# Substitutions in a nanobody against ribonuclease VapC

The target, ribonuclease VapC from Thermoproteota: MYTEYLLDASAIYPLLLELRERFIDYAHRFSVLDLTIYEVGNTLLKEFKRGRISNLRAIVELFNEIFSYVNIVRTHIDIPKIVELALNENLTFYDASYIYTARQLGIKLVTDDKDLLRFPESINTQTLIEILTRESEESR

The starting nanobody (VHH): QVQLVESGGGLVQPRGSLRLSCAASGFVDSILLVSWYRQAPGKEREMVSTIAIFIPLINYSDSVKGRFTISRDNAKNTVYLHMNSLKPEDTAVYYCNAWVIGRDPWGQGTQVTVSS

Here is the predicted structure of the unmutated complex.
Amino acid sequence: MYTEYLLDASAIYPLLLELRERFIDYAHRFSVLDLTIYEVGNTLLKEFKRGRISNLRAIVELFNEIFSYVNIVRTHIDIPKIVELALNENLTFYDASYIYTARQLGIKLVTDDKDLLRFPESINTQTLIEILTRESEESR
Amino acid sequence: QVQLVESGGGLVQPRGSLRLSCAASGFVDSILLVSWYRQAPGKEREMVSTIAIFIPLINYSDSVKGRFTISRDNAKNTVYLHMNSLKPEDTAVYYCNAWVIGRDPWGQGTQVTVSS
Repeated sequence: MYTEYLLDASAIYPLLLELRERFIDYAHRFSVLDLTIYEVGNTLLKEFKRGRISNLRAIVELFNEIFSYVNIVRTHIDIPKIVELALNENLTFYDASYIYTARQLGIKLVTDDKDLLRFPESINTQTLIEILTRESEESR
Repeated sequence: QVQLVESGGGLVQPRGSLRLSCAASGFVDSILLVSWYRQAPGKEREMVSTIAIFIPLINYSDSVKGRFTISRDNAKNTVYLHMNSLKPEDTAVYYCNAWVIGRDPWGQGTQVTVSS
């Protein structure tokens, strides 16, 4: 399944907060990695342990529902090629996996991570929001 | 900052009804989820119901399913708990809690007393 935008974990909260109900309207255009789900899940556990979440069950269900609206990438993970990219670009394997996947699919990576924003595949969350808002206004 | 104020508590007869309100103020656009909790004397605080602000996700505890309904009015930044078929075991202080990313504000609570 082909989409237009690959989201990393740093993009999830800004997009939810700014798009709100419209996130669901655009969700068919979004992809994430399995890694993205693990990263968000780990963040929620940390927030709970820090006392910033009282209703962990409901919040976990909220994100489970959110992730049900987006595409989860099902491509083969090419460990040698991702390691080569990570070494050449001085990235972690996790960060290189996002760049690699965006390149393989020919789509943009949406991220607020400085280490990833330097790549031509990358746009930040504010840029995506502006694109989506402009498209909506032009279609009216 | 988000502030939450509960209202609508009181004394009610068994099988009666009440509507609780949780009014939010401050940076209300940052709220993703609102929950009602209750705490009866000598018991731990327990979740009653939860509503997501902008996706269709609603949950109820087993003890209130079919009797309580949670709803929201986003124009008023208010979440309601409609309590029907009230029982003495529903007697508690009812609290609303919001999840905003990075924060977990609570209201002061409102007392609900169901006469036995």

The site was largely helical. The binder's CDR1 and CDR3 loops covered a hydrophobic patch that included target L44, I59, L62 and F63, and also reached target Y13 and L17. CDR2 met a charged rim at target R20, E21, E61 and E65, while the target loop from R52 to N55 offered hydrogen-bond partners.

All structures and binding changes came from computer predictions, with nothing measured in the lab. Residues are numbered sequentially along each chain, without an antibody scheme. Each variant was built on the baseline, the best design up to that point.

## F54→Y + I101→L

F54 in CDR2 lay against target L16, R20 and E21, and I101 in CDR3 against target Y13 and L17. Predicted binding was essentially unchanged, so the baseline stayed. Y54 lost target L16 and L101 lost target L17, while binder D29 exchanged its backbone hydrogen bond to target R20 for a salt bridge. Small gains and losses may have cancelled.

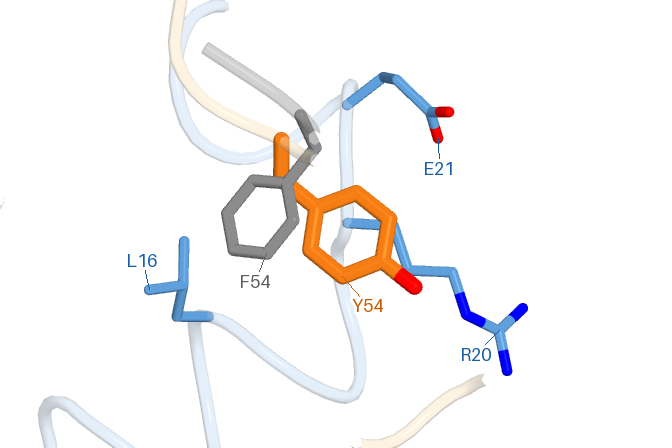
F54→Y near target L16, R20 and E21, with the old side chain gray, the new one orange and target residues blue. Here and below, any dashes link polar atoms that lie close in one sampled model; only those that persist from model to model count as bonds in the text.

## S30→R + A52→L

Binder S30 and A52 only grazed target L17 and L62, respectively. Predicted binding became far weaker, and the pair was dropped. Both larger side chains made fuller contact with those partners, but binder L57 lost target E61 and L62. Bulk at position 52 may have displaced this neighbour.

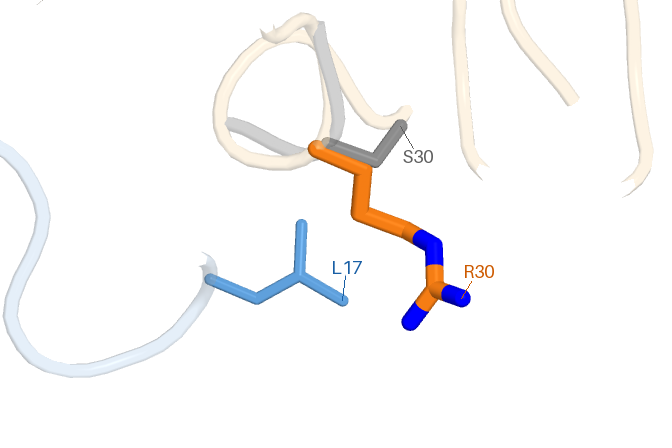
S30→R beside target L17.

## L33→Y + I55→V

L33 in CDR1 sat among target A58, I59 and L62, and I55 in CDR2 met target I24, L62 and E65. The variant was predicted to diminish binding and was set aside. Y33 hydrogen-bonded to the backbone of target N55, but neither new residue reached target L62. The polar contact probably could not repay the lost hydrophobic cover.

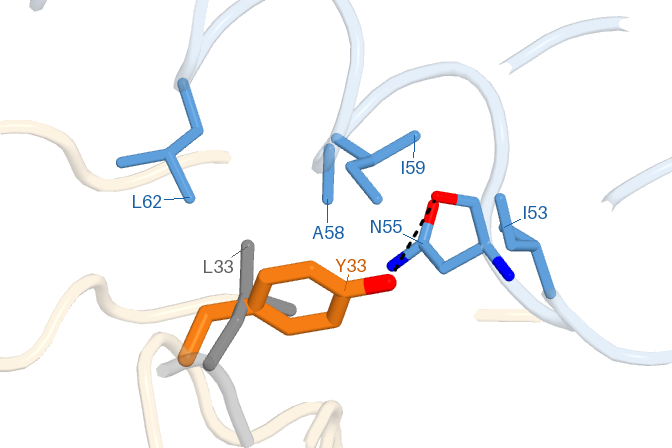
L33→Y among target N55, A58, I59 and L62.

## F54→Y + I101→F

Binder F54 again began against target L16, R20 and E21, and binder I101 against target Y13 and L17. Predicted binding held about level, leaving the baseline in place. Y54 lost target L16, while F101 gave up target L17 and added a backbone hydrogen bond to target Y13. Binder L32 gained target Y13 and L16, which may have compensated.

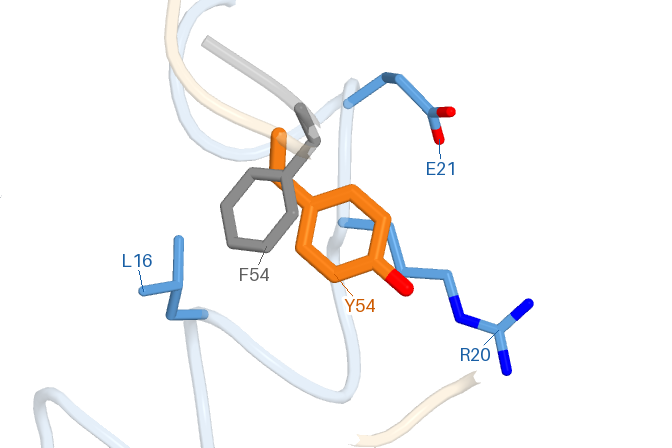
F54→Y next to target L16, R20 and E21.

## I101→T + G102→R

In CDR3, I101 contacted target Y13 and L17, and G102 brushed target E47 and R52. This variant had weaker predicted binding and was discarded. T101 kept the same partners, but R102 placed its positive charge near target R52. Repulsion was a plausible cause, although the more polar threonine could also have contributed.

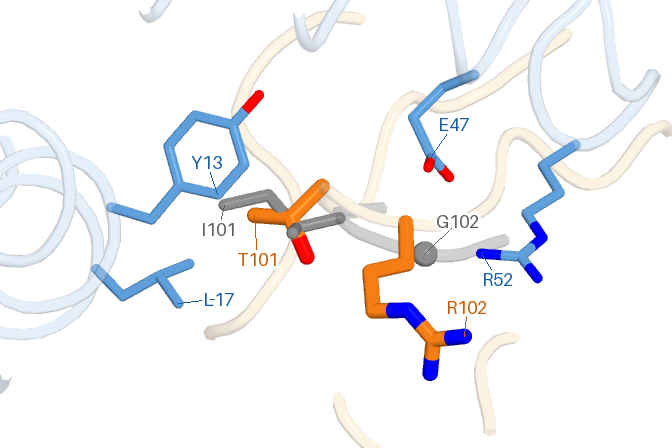
I101→T + G102→R with target Y13, L17, E47 and R52.

## S30→G + I101→F

Binder S30 lay just within reach of target L17, and binder I101 touched target Y13 and L17. Together the substitutions were predicted to boost binding, and this variant became the baseline. F101 rested against target Y13, binder L32 shifted from target L17 to Y13, and binder F27 took over the L17 contact. Since F101 had brought no gain alongside Y54, glycine may have helped by letting CDR1 resettle, but neither substitution was tested alone.

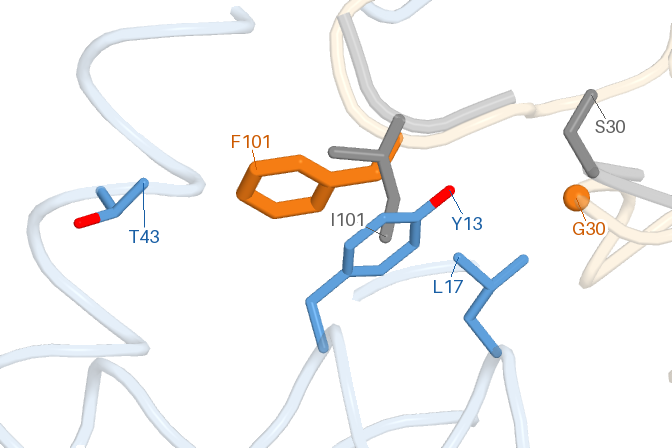
S30→G + I101→F with target Y13, L17 and T43.

## S35→T + D104→Q

S35 in CDR1 hydrogen-bonded to target N55. D104 in CDR3 lay along target R52, I53 and S54, hydrogen-bonding to the serine's backbone and side chain. Predicted binding fell sharply, so the baseline stood. These hydrogen bonds survived, but Q104 lost target R52, binder W99 lost target I53, and binder W106 lost target S54. The fit along the loop may have loosened, though the contacts only partly explained so large a drop.

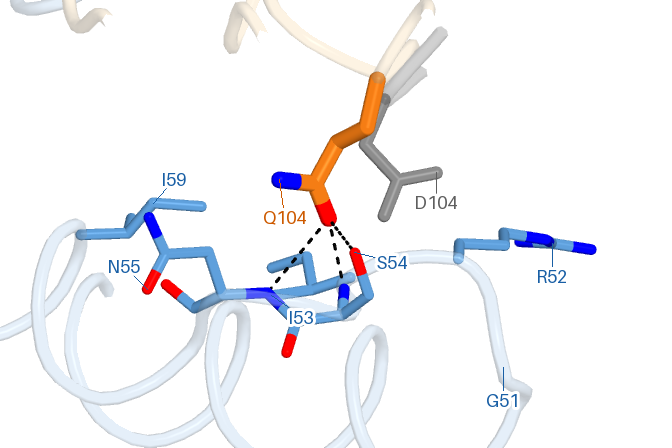
D104→Q beside the target loop from G51 to N55.

## L32→Y + W99→Q

Binder L32 touched target Y13, while W99 in CDR3 nestled among target L44, I53, I59 and F63. The pair was predicted to diminish binding greatly and was rejected. Q99 made only faint contacts, and Y32 lay against target L62 instead of Y13. Removing a large aromatic ring from the hydrophobic patch was the likeliest cause, though the tyrosine may have added to it.

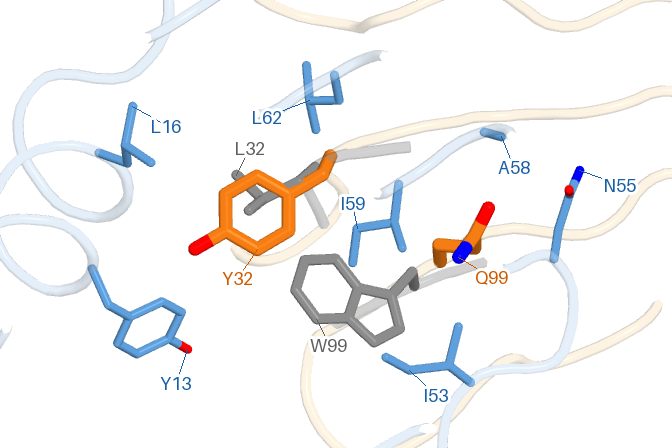
L32→Y + W99→Q among target Y13, I53, I59 and L62.

## F54→S + F101→L

Binder F54 leaned on target R20 and E21, and binder F101 on target Y13. Predicted binding was weaker, and neither substitution was kept. S54 hydrogen-bonded to the backbone of target R20 and touched target F23, while L101 stayed with target Y13. Leucine had seemed tolerable earlier, so suspicion fell on the lost ring at 54, although both rings may have mattered.

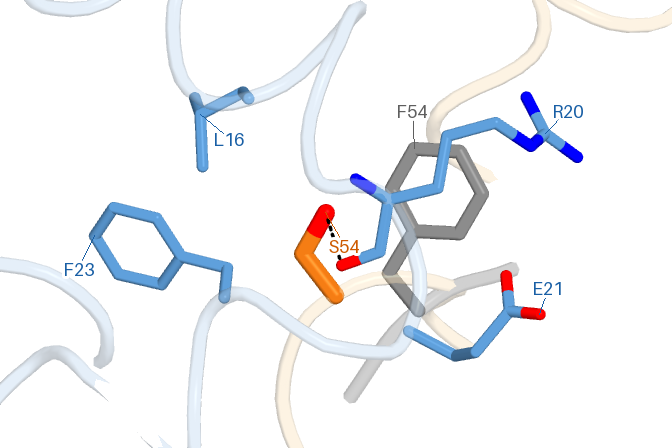
F54→S near target L16, R20, E21 and F23.

## I55→L + D104→A

Binder I55 contacted target I24, L62 and E65, and binder D104 held the target loop at R52 to S54. The result was much weaker predicted binding, and the baseline remained. L55 traded target E65 for I66, while A104 hardly reached the loop. Alanine has no side-chain oxygen, and the lost hydrogen bonds to target S54 probably accounted for much of the decline.

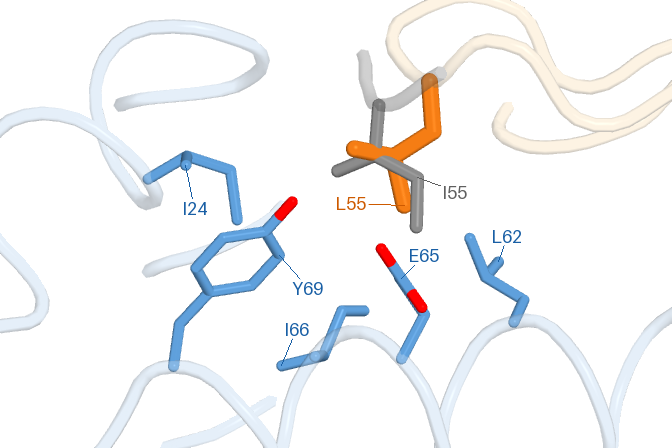
I55→L among target I24, L62, E65, I66 and Y69.

## L57→M + R103→N

L57 in CDR2 rested on target E61 and L62, whereas R103 in CDR3 scarcely met target R52. Little changed in predicted binding, and the variant was not adopted. M57 kept the leucine's partners and added target A58, while N103 stayed peripheral. Methionine apparently filled the same hydrophobic role.

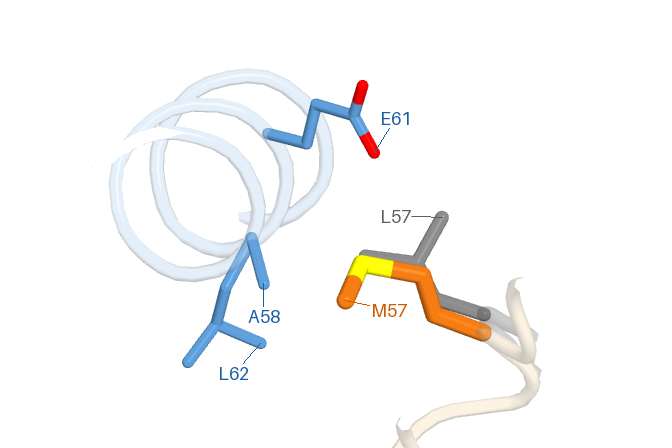
L57→M against target A58, E61 and L62.

## F54→W + D104→E

Binder F54 contacted target R20 and E21, and binder D104 ran along target R52 to S54. These substitutions were predicted to diminish binding and were left behind. W54 kept its partners, and E104 kept the hydrogen bonds to target S54 but lost target R52, as glutamine had. Charge alone seemed insufficient at 104, although the bulkier tryptophan could share responsibility.

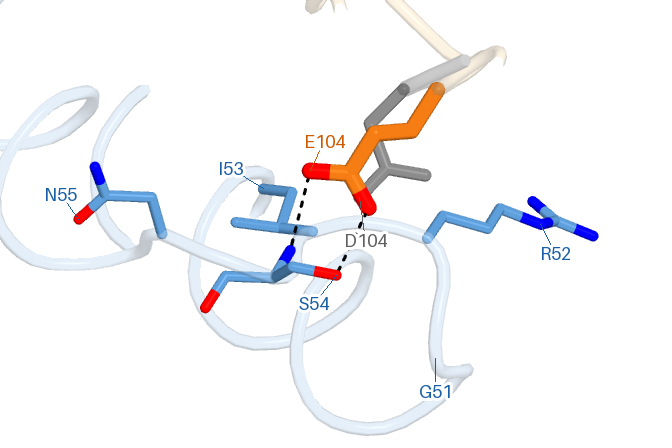
D104→E alongside target R52, I53, S54 and N55.

## S35→Y + L57→G

Binder S35 hydrogen-bonded to target N55, and binder L57 covered target E61 and L62. Predicted binding weakened markedly, so the baseline was retained. Y35 touched target N55 and A58 without the hydrogen bond, and G57 made no lasting contact. Crowding at 35 and missing hydrophobic surface at 57 were both plausible costs.

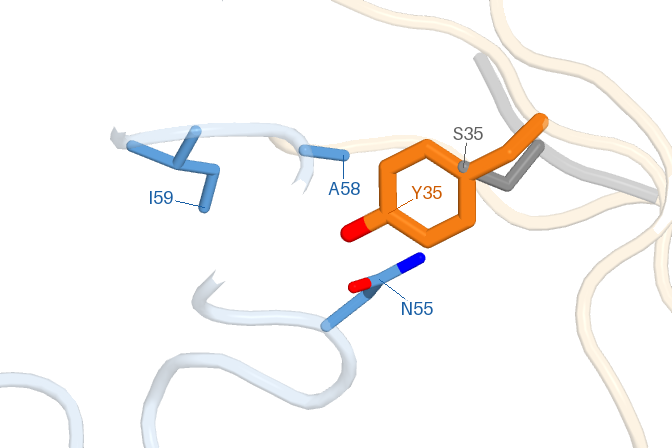
S35→Y near target N55, A58 and I59.

## D29→W + L57→K

D29 in CDR1 made a backbone hydrogen bond to target R20, and binder L57 lay on target E61 and L62. With weaker predicted binding, this variant went no further. W29 preserved the backbone bond, but K57 only skimmed target E61 and E65, forming no salt bridge. Nearby opposite charges apparently did not replace the leucine's packing.

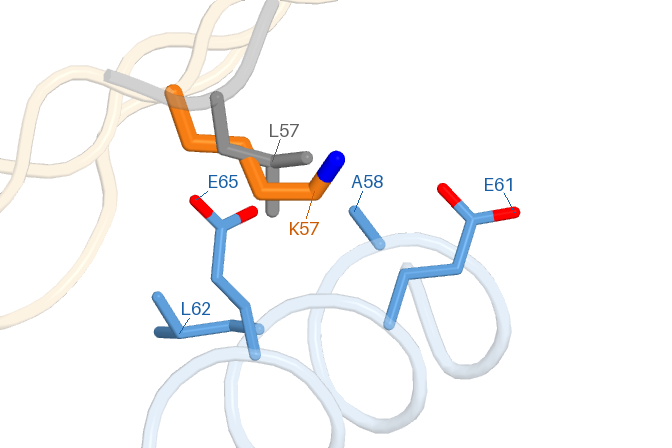
L57→K near target A58, E61, L62 and E65.

## D29→S + T50→E

Binder D29 had its backbone bond to target R20, while T50 in CDR2 hydrogen-bonded to target N55 and touched target A58. Binding was predicted to diminish, and the baseline held. S29 retained the backbone bond. E50 lost the threonine's contacts and formed a salt bridge with target R57, but also approached target E61. That repulsion and the lost contacts may have outweighed the salt bridge.

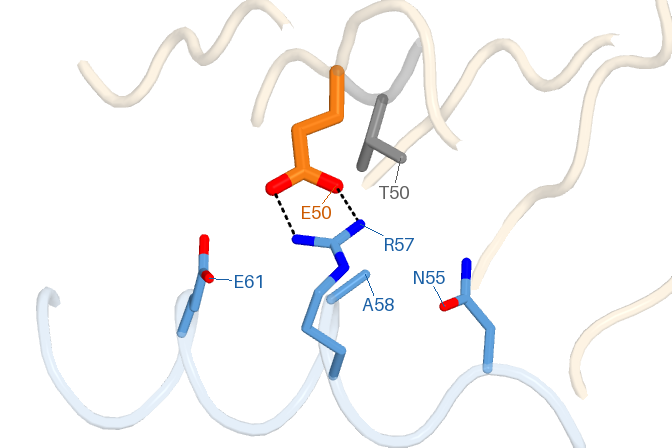
T50→E among target N55, R57, A58 and E61.

## L33→V + V100→L

Binder L33 contacted target A58, I59 and L62, and V100 in CDR3 lightly touched target Y13. Predicted binding was stronger, and both substitutions entered the baseline. V33 kept target I59 and L62, L100 remained marginal, and binder W99 gained a hydrogen bond to the backbone of target R52. The smaller valine may have let the tryptophan settle, or L100 may have adjusted CDR3 indirectly.

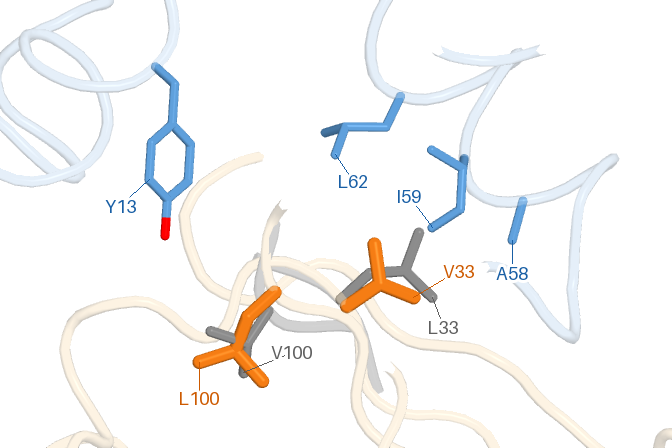
L33→V + V100→L with target Y13, A58, I59 and L62.

## V33→L + F101→E

Binder V33 met target I59 and L62, and binder F101 now touched target Y13 and T43. Predicted binding weakened, so neither substitution was carried forward. L33 regained target A58, but binder W99 lost its bond to target R52, consistent with a link between positions 33 and 99. E101 stayed at target Y13, adding a backbone hydrogen bond, but lost target T43. Exchanging a ring for a charge may also have been costly.

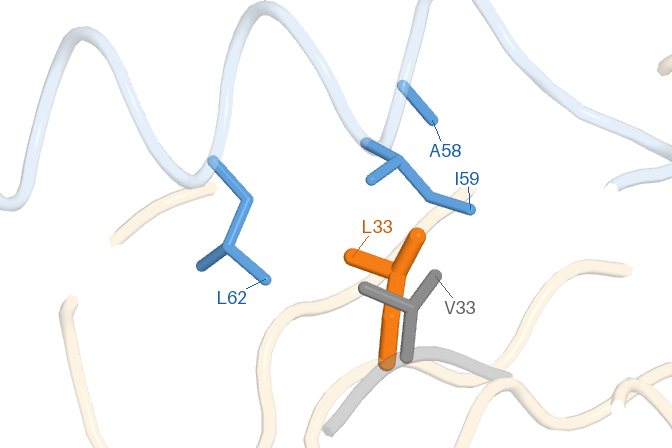
V33→L against target A58, I59 and L62.

## The final design

The best design carried S30→G + L33→V + V100→L + I101→F. Its predicted binding was stronger than that of the starting nanobody, and its interface was modelled with confidence.

Final sequence: QVQLVESGGGLVQPRGSLRLSCAASGFVDGILVVSWYRQAPGKEREMVSTIAIFIPLINYSDSVKGRFTISRDNAKNTVYLHMNSLKPEDTAVYYCNAWLFGRDPWGQGTQVTVSS

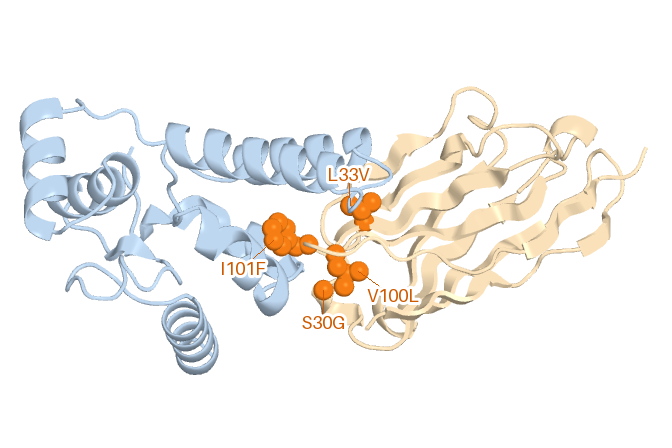
The final complex, with the target pale blue, the binder pale orange and the side chains that differ from the start as orange spheres.

## What the predictions favored

Because substitutions came in pairs, preferences at single positions remain inferences. Over the hydrophobic patch, the predictions favored a large aromatic at binder position 99, a compact valine at 33, and aliphatic side chains at 55 and 57. At the edges, they favored phenylalanine or tyrosine at binder position 54, and phenylalanine at 101 against target Y13, accompanied by glycine at 30 and leucine at 100.

Along target S54 and N55, the preference was for short hydrogen-bonding side chains, namely binder D104, S35 and T50. Even variants with conservative replacements at 35 or 104 had weaker predicted binding.

The predictions argued against added bulk at binder positions 30 and 52 together, stripping hydrophobic surface from 54, 57 or 99, and placing like charges near target R52 or E61. They favored keeping the hydrophobic patch covered over trading that cover for a new polar contact.